# A helical minibinder against a MaoC-like domain

The target is a MaoC-like domain-containing protein from Alphaproteobacteria.

Target sequence: MNAVTADRRHFEDLVVGETINLGSTLVTKEMIISFAREFDPFPFHLDEAAAKRSLLGGLASSGWQTAALTLRLLGDSFLSKIASAGGLGFSDLKWKKPVMKGDTIWATATIAELRRSRHHPNWGIVSIDLDVKNQNGQPVMSMRLANLVETRSPEDGMQAQPEQPYDVEQGGAA

The starting design was a helical minibinder of 78 residues: SLREVIESAKPAIKRILAEIKSGEPPSSEEIRNLIEFLRHLIEEIRQKIAEGGAGEEMKKILEVYEKILEEFERLARQ

Predicted starting complex, target first:
């Protein structure tokens, strides 16, 4: 057992309704082009002159880049500080407004739901609402993400049962 | 980086202050949006300082931004 994780927040330490400041990041031209070249190579993400002539009116980040940057903020600010055991997916992803070159995005996480696994008494699931805005206070993205978190003690009264990854890894929808 | 975000916020602050001095005040929405962003940024700076990741210059920047936020909060209540 890694002693470093003993000091992290566990499932029982989390509270529905808690908000976490995830920080912010400036979205530069270089970031936009680097991501788009590999993952989303539309002209309005690659070429500033072409982007200015497009309906966007300027160089814009891929929506998937906004999601990736938000995941980095979530990881650095929250997931690294809890006994996280992996992501289970997301739902309700909405890109609300383009992120343009030079924008700052900033994000807040809210703990939306907490539930224990029926089959894995050492594990819980945290559902997290992510809200992302730009420097003008305008919403740019939202989603709900689910993550596995270790429980503090297997003495929560549940009988140990064989592992059933589907139930734990699917975030409890089934 | 946090320093880059701090530098990117300066033009909006300066623009709003100039509008106030010229007698053409910004909209209530512009002030509230700047306040919301500044609150988030100030908390981010405080967290960085609490984690031991910031020098004395960052603490001075925090004090300046806290004063700026107080002034904009006062203006938003009028």
């Amino acid at each position: 057992m890694n002693a470093v994780t003993a000091d992290r927040r566990h499932f029982e330490d989390l509270v529905v309704g808690e908000t976490i400041n995830l920080g912010s990041t400036l979205v530069t031209k270089e970031m936009i082009i680097s991501f788009a070249r590999e993952f989303d190579p539309f002209p309005f993400h690659l070429d500033e002159a072409a982007a200015k002539r497009s309906l966007l009116g300027g160089l814009a980040s891929s929506g998937w880049q906004t999601a990736a940057l938000t995941l980095r903020l979530l990881g650095d600010s929250f997931l690294s500080k809890i006994a996280s055991a992996g992501g289970l997916g997301f739902s309700d992803l909405k890109w609300k407004k383009p992120v343009m070159k030079g924008d700052t995005i900033w994000a807040t996480a809210t703990i939306a739901e907490l539930r224990r696994s029926r089959h894995h008494p050492n594990w819980g699931i945290v559902s997290i609402d992510l809200d992302v805005k730009n420097q003008n206070g305008q919403p740019v993205m939202s989603m709900r993400l689910a993550n596995l978190v270790e429980t503090r003690s297997p003495e929560d009264g549940m009988q140990a049962q064989p592992e059933q990854p589907y139930d734990v890894e699917q975030g409890g929808a089934a | 980086s946090l320093r880059e975000v701090i530098e990117s916020a300066k033009p909006a602050i300066k623009r709003i202050l100039a509008e106030i001095k010229s007698g053409e005040p910004p909209s209530s929405e512009e002030i509230r949006n700047l306040i919301e962003f500044l609150r988030h940024l100030i908390e981010e700076i405080r967290q960085k300082i609490a984690e031991g990741g910031a020098g004395e210059e960052m603490k001075k920047i925090l004090e300046v931004y806290e004063k700026i936020l107080e002034e904009f909060e006062r203006l938003a209540r009028q």

The site lay mostly on the target's strands, from Asn21 to Leu26 and from Thr104 to Ala107, together with Lys133, the loop from Gln135 to Gly137 and the helical residue Lys81. The binder's first helix met the site near target Leu26 and Thr104, while its second ran from the loop across target Trp106 toward Ser24.

All structures and effects described here came from computation, not from experiment. Each candidate was compared with the parent, meaning the best design up to that point. Mutated positions always belong to the binder.

## The second helix along the strands and loop

The first candidate changed glutamate 44 to arginine. Glu44 had rested against target Gly23 and hydrogen-bonded to both the backbone and the side chain of target Ser24. The mutation was predicted to diminish binding sharply, and the parent was kept. No reliable complex emerged. A carboxylate accepts hydrogen bonds whereas arginine's side chain donates them, so the arrangement at Ser24 probably could not survive.

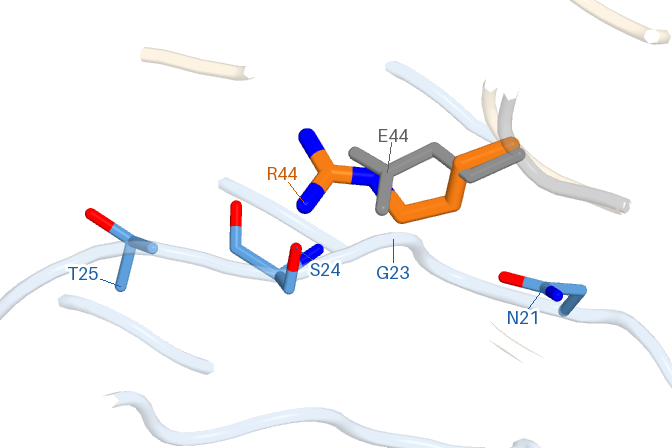
Glutamate 44 to arginine is overlaid on the parent's pose near target Asn21, Gly23, Ser24 and Thr25, with the old side chain gray, the new one orange and target residues blue. Only one of the repeated predictions is pictured each time, with dashes for its possible hydrogen bonds; only those that persist from model to model count as bonds in the text.

The next mutation was asparagine 33 to leucine. Asn33 had lain against target Asn136 and Gly137, with a hydrogen bond to the Asn136 backbone. This was expected to hurt badly and was not kept. The binder could not be placed with confidence, perhaps because a branched, nonpolar side chain fitted poorly so close to the loop's polar backbone.

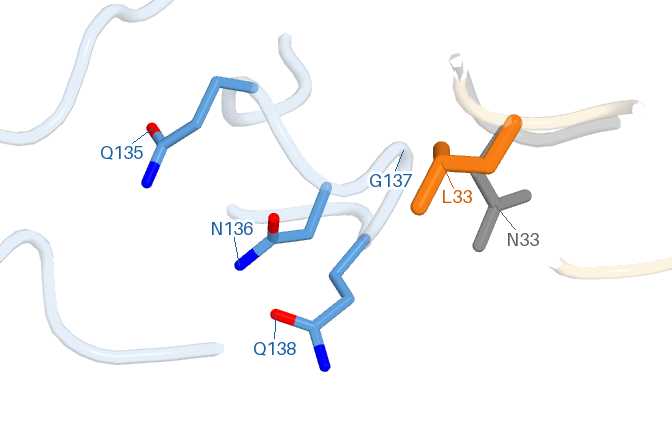
Asparagine 33 to leucine is overlaid on the parent's pose beside target Gln135 to Gln138.

Another candidate changed asparagine 33 to glycine, at the same contact with target Asn136 and Gly137. It was predicted to boost binding and became the parent. Gly33 only grazed target Gln135, Asn136 and Gly137, so the asparagine's hydrogen bond was evidently dispensable. Taken with leucine, this suggested that room beside the loop mattered more than contact with it.

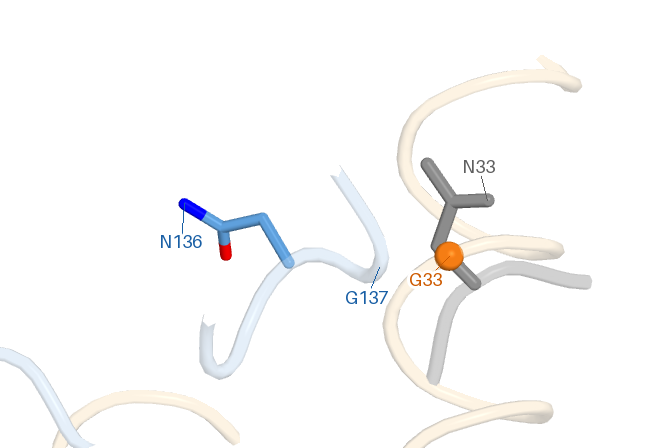
Asparagine 33 to glycine is shown beside target Asn136 and Gly137.

Glutamate 44 to alanine shortened the side chain that had met target Gly23 and bonded to Ser24. The predicted loss of binding was large, and Glu44 stayed. No dependable binding mode was found. Alanine brings neither bulk nor positive charge, so the likely common factor with arginine was the missing carboxylate.

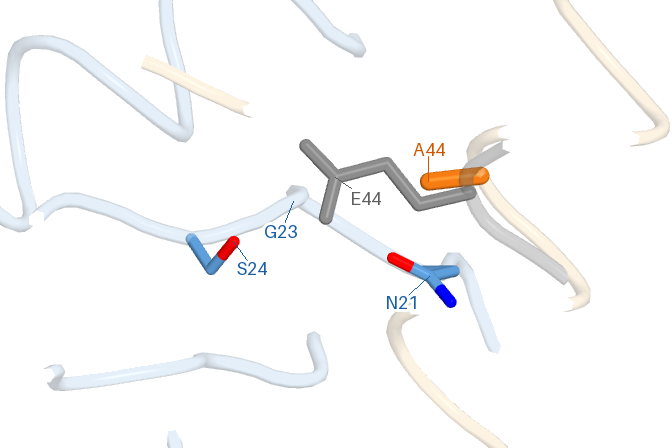
Glutamate 44 to alanine is overlaid on the parent's pose near target Asn21, Gly23 and Ser24.

Glutamate 43 to tyrosine altered a residue that had touched and hydrogen-bonded to target Asn21. It was expected to hurt, and the parent stood. Tyr43 still leaned on Asn21 but made no hydrogen bond. Elsewhere, binder Ser8 lost contact with target Leu26, and binder Glu51 lost its salt bridge to target Lys81. The ring may have nudged the whole binder while replacing a useful polar contact.

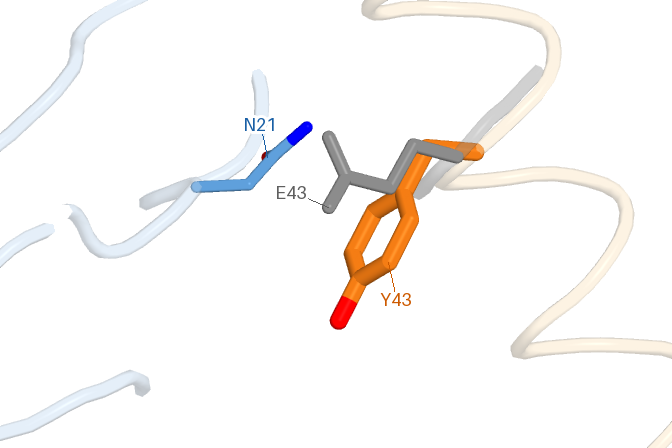
Glutamate 43 to tyrosine is shown with target Asn21.

Glutamate 30 to lysine reversed the charge of a second-helix residue with no steady target contact. This candidate was predicted to boost binding, and Lys30 was carried forward alongside Gly33. The lysine made no steady contact either, so the contacts did not explain the gain. A more favorable charge balance was one possibility.

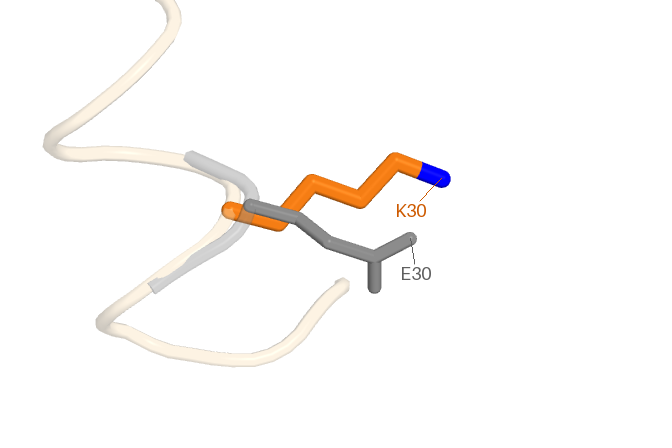
Glutamate 30 to lysine is shown, with no target residue close enough to be drawn.

## The face against Trp106 and its neighbors

One candidate combined glutamate 36 to threonine, histidine 40 to asparagine, glutamate 43 to aspartate and glutamate 44 to lysine. Glu36 had lain against target Trp106 and formed a salt bridge with Lys133. His40 had touched target Asn21, Gly23 and Trp106, hydrogen-bonding to Asn21 and the Ala107 backbone. Glu43 and Glu44 had bonded to target Asn21 and Ser24, respectively. Together the mutations were expected to hurt severely, and the set was dropped. No credible complex was obtained. The loss could not be assigned to one change, although removing Glu44 had been damaging by itself.

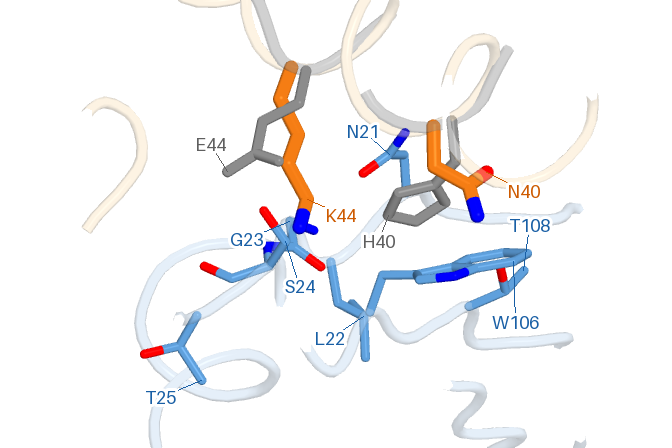
Histidine 40 to asparagine and glutamate 44 to lysine are overlaid on the parent's pose near target Asn21 to Thr25, Trp106 and Thr108.

Glutamate 36 to tyrosine came next, at the contact with target Trp106 and Lys133. Predicted binding fell steeply, so the parent was retained. The binder's placement became uncertain. Tyrosine can in principle stack with tryptophan, but it cannot form a salt bridge, and its ring may have been too large here.

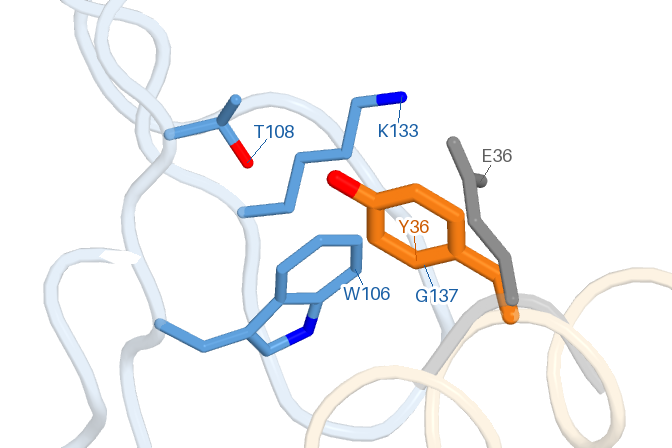
Glutamate 36 to tyrosine is overlaid on the parent's pose among target Trp106, Thr108, Lys133 and Gly137.

Glycine 33 to tyrosine put a ring where the parent had only brushed target Asn136 and Gly137. It was predicted to diminish binding greatly, and Gly33 remained. There was no trustworthy pose to inspect. Crowding of the loop would fit the whole series, in which glycine was favored over asparagine and both were far ahead of leucine and tyrosine.

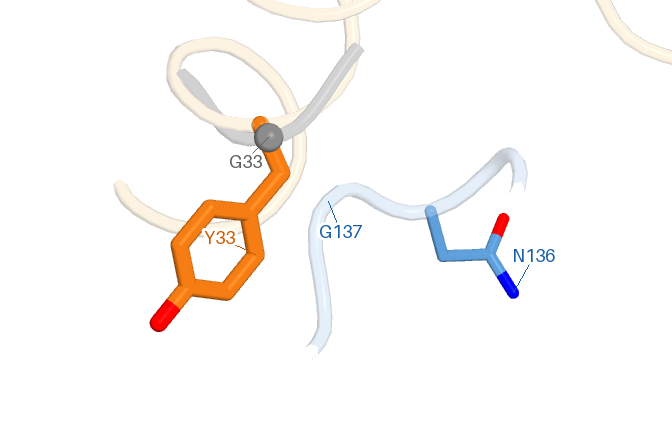
Glycine 33 to tyrosine is shown near target Asn136 and Gly137.

The following candidate joined glutamate 36 to alanine, leucine 41 to isoleucine, glutamate 44 to phenylalanine and glutamate 51 to phenylalanine. Glu36 and Glu51 had formed salt bridges with target Lys133 and Lys81, respectively, while Glu44 had bonded to target Ser24 and Leu41 had skimmed it. The combination was expected to hurt a great deal and was discarded. It gave no convincing docked structure. Nonpolar groups presumably could not stand in for the charged contacts, but no single mutation could be blamed.

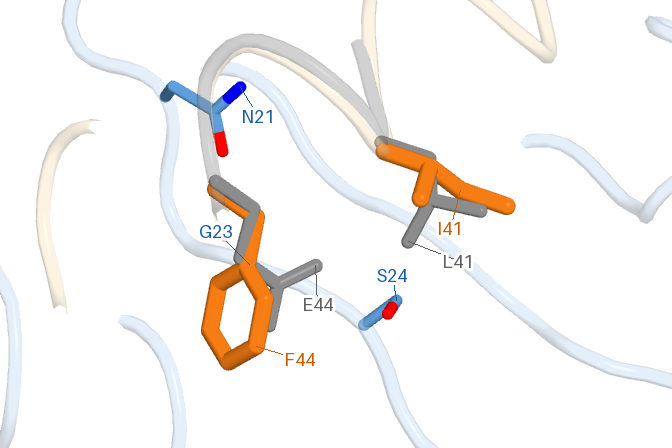
Glutamate 44 to phenylalanine and leucine 41 to isoleucine are overlaid on the parent's pose near target Asn21, Gly23 and Ser24.

## The first helix near Leu26

Glutamate 4 to lysine changed a residue in only light contact with target Leu26. It was predicted to diminish binding substantially, and Glu4 was retained. Lys4 had no steady partner, and binder Val5 lost its contacts with target Ser24, Thr25 and Leu26. Binder Ser8 gained a backbone hydrogen bond with target Thr104, while binder Pro11 and Ala12 reached target Leu26 and Gln135, respectively. The helix appeared to have shifted, and its new contacts apparently did not make up for those of Val5.

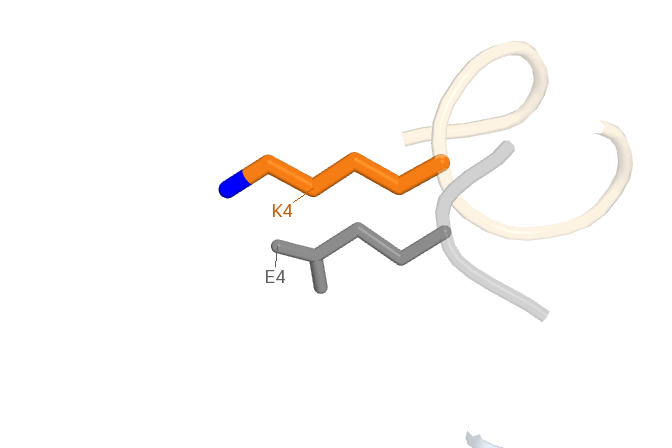
Glutamate 4 to lysine is shown with the parent overlaid on the candidate's pose and no target residue close enough to be drawn.

## Between Asn21 and Trp106

Histidine 40 to isoleucine replaced the ring that had touched target Asn21, Gly23 and Trp106 and bonded to Asn21 and the Ala107 backbone. This was expected to hurt heavily, leaving the parent in place. No reliable pose was found. Histidine offers a flat surface together with hydrogen-bonding nitrogens, and isoleucine, which has neither, probably could not link the two strands.

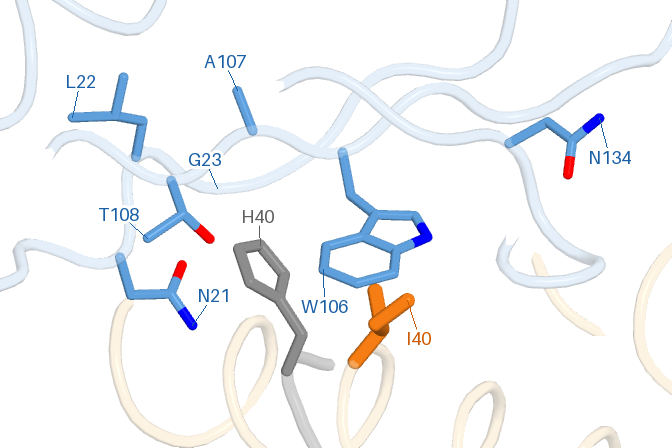
Histidine 40 to isoleucine is overlaid on the parent's pose among target Asn21, Gly23, Trp106, Ala107 and Asn134.

Histidine 40 to proline affected the same contacts with target Asn21, Gly23, Trp106 and Ala107. It too was predicted to diminish binding sharply and was set aside. The complex could not be modelled confidently. Besides removing the imidazole ring, proline lacks a backbone NH and may have distorted the helix.

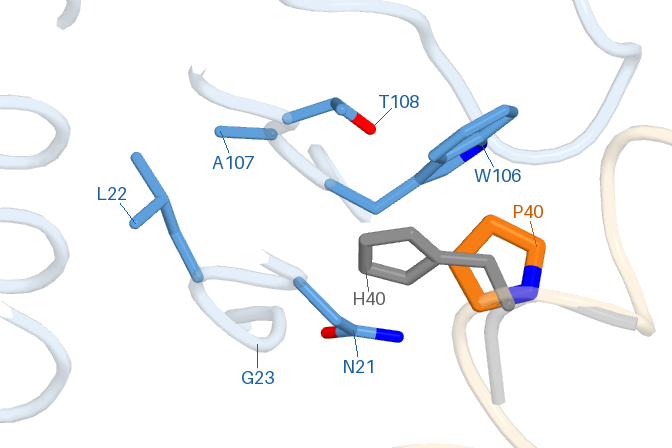
Histidine 40 to proline is overlaid on the parent's pose near target Asn21, Gly23, Trp106 and Ala107.

## Around Gln135 and Asn21

Alanine 12 to leucine enlarged a first-helix residue that had no steady target contact. The mutation was expected to help, and this candidate became the parent. Leu12 rested against target Gln135. The longer side chain probably spanned a gap that alanine could not, adding contact at the edge of the interface.

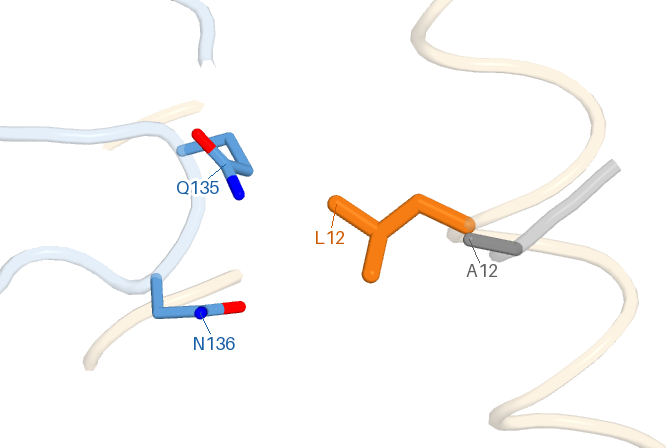
Alanine 12 to leucine is shown near target Gln135 and Asn136.

Proline 11 to glutamate, isoleucine 16 to threonine, leucine 34 to isoleucine and glutamate 43 to aspartate were then made together. Pro11 and Ile16 had no steady target contact, Leu34 had grazed target Gln135 and Asn136, and Glu43 had touched and bonded to target Asn21. The set was predicted to boost binding and was carried forward whole. Glu11 and Thr16 stayed clear of the target, and Ile34 kept the same light contacts. Asp43 retained the hydrogen bond to Asn21 with less surface contact, while binder Ser8 lost its bond to target Thr104. These contacts did not explain the gain. Removing a proline may have steadied the first helix, but no mutation was tested alone.

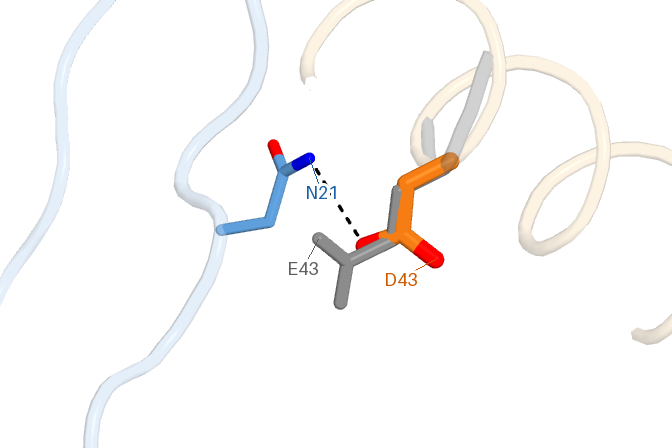
Glutamate 43 to aspartate is shown with target Asn21.

Histidine 40 to leucine was tried in this parent, where His40 still linked target Asn21 and Gly23 with Trp106 and Ala107. It was expected to hurt severely and was not adopted. Again the binder had no dependable placement. Leucine suits a helix well, so the loss of histidine's shape and hydrogen bonds was the likeliest cause shared with isoleucine and proline.

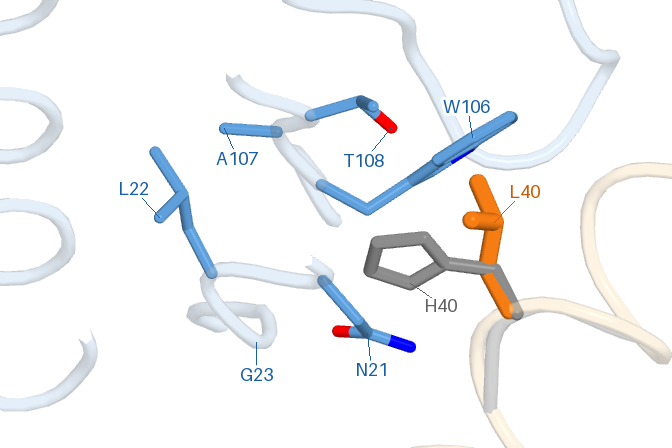
Histidine 40 to leucine is overlaid on the parent's pose near target Asn21, Gly23, Trp106 and Ala107.

## The resulting interface

The best design carried Glu11, Leu12, Thr16, Lys30, Gly33, Ile34 and Asp43. It was predicted to bind far better than the start, with a confidently modelled interface.

Its sequence: SLREVIESAKELIKRTLAEIKSGEPPSSEKIRGIIEFLRHLIDEIRQKIAEGGAGEEMKKILEVYEKILEEFERLARQ

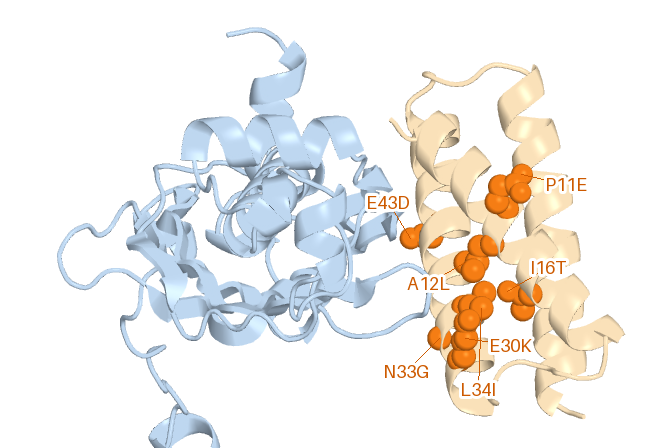
The whole final complex is shown with the target pale blue, the binder pale orange and side chains that differ from the start as orange spheres.

The predictions favored a polar core on the binder's second helix: histidine at 40 between target Asn21 and Trp106, glutamate at 44 for target Ser24, and glutamate at 36 for target Lys133. Every candidate that replaced any of these fared far worse. Position 43 suited an acidic side chain bonding to target Asn21, and position 33 did best as glycine beside the loop.

Around that core, the favored design kept Phe37 against target Thr104, Trp106 and Gln135, Val5 against target Ser24 to Leu26, and Glu51 paired with target Lys81, though none of these was mutated alone. Leucine at 12 added contact with target Gln135, and lysine at 30 was favored for unclear reasons. The predictions argued against bulk at 33, tyrosine at 43, lysine at 4, and trading the core's hydrogen bonds and salt bridge for hydrophobic surface.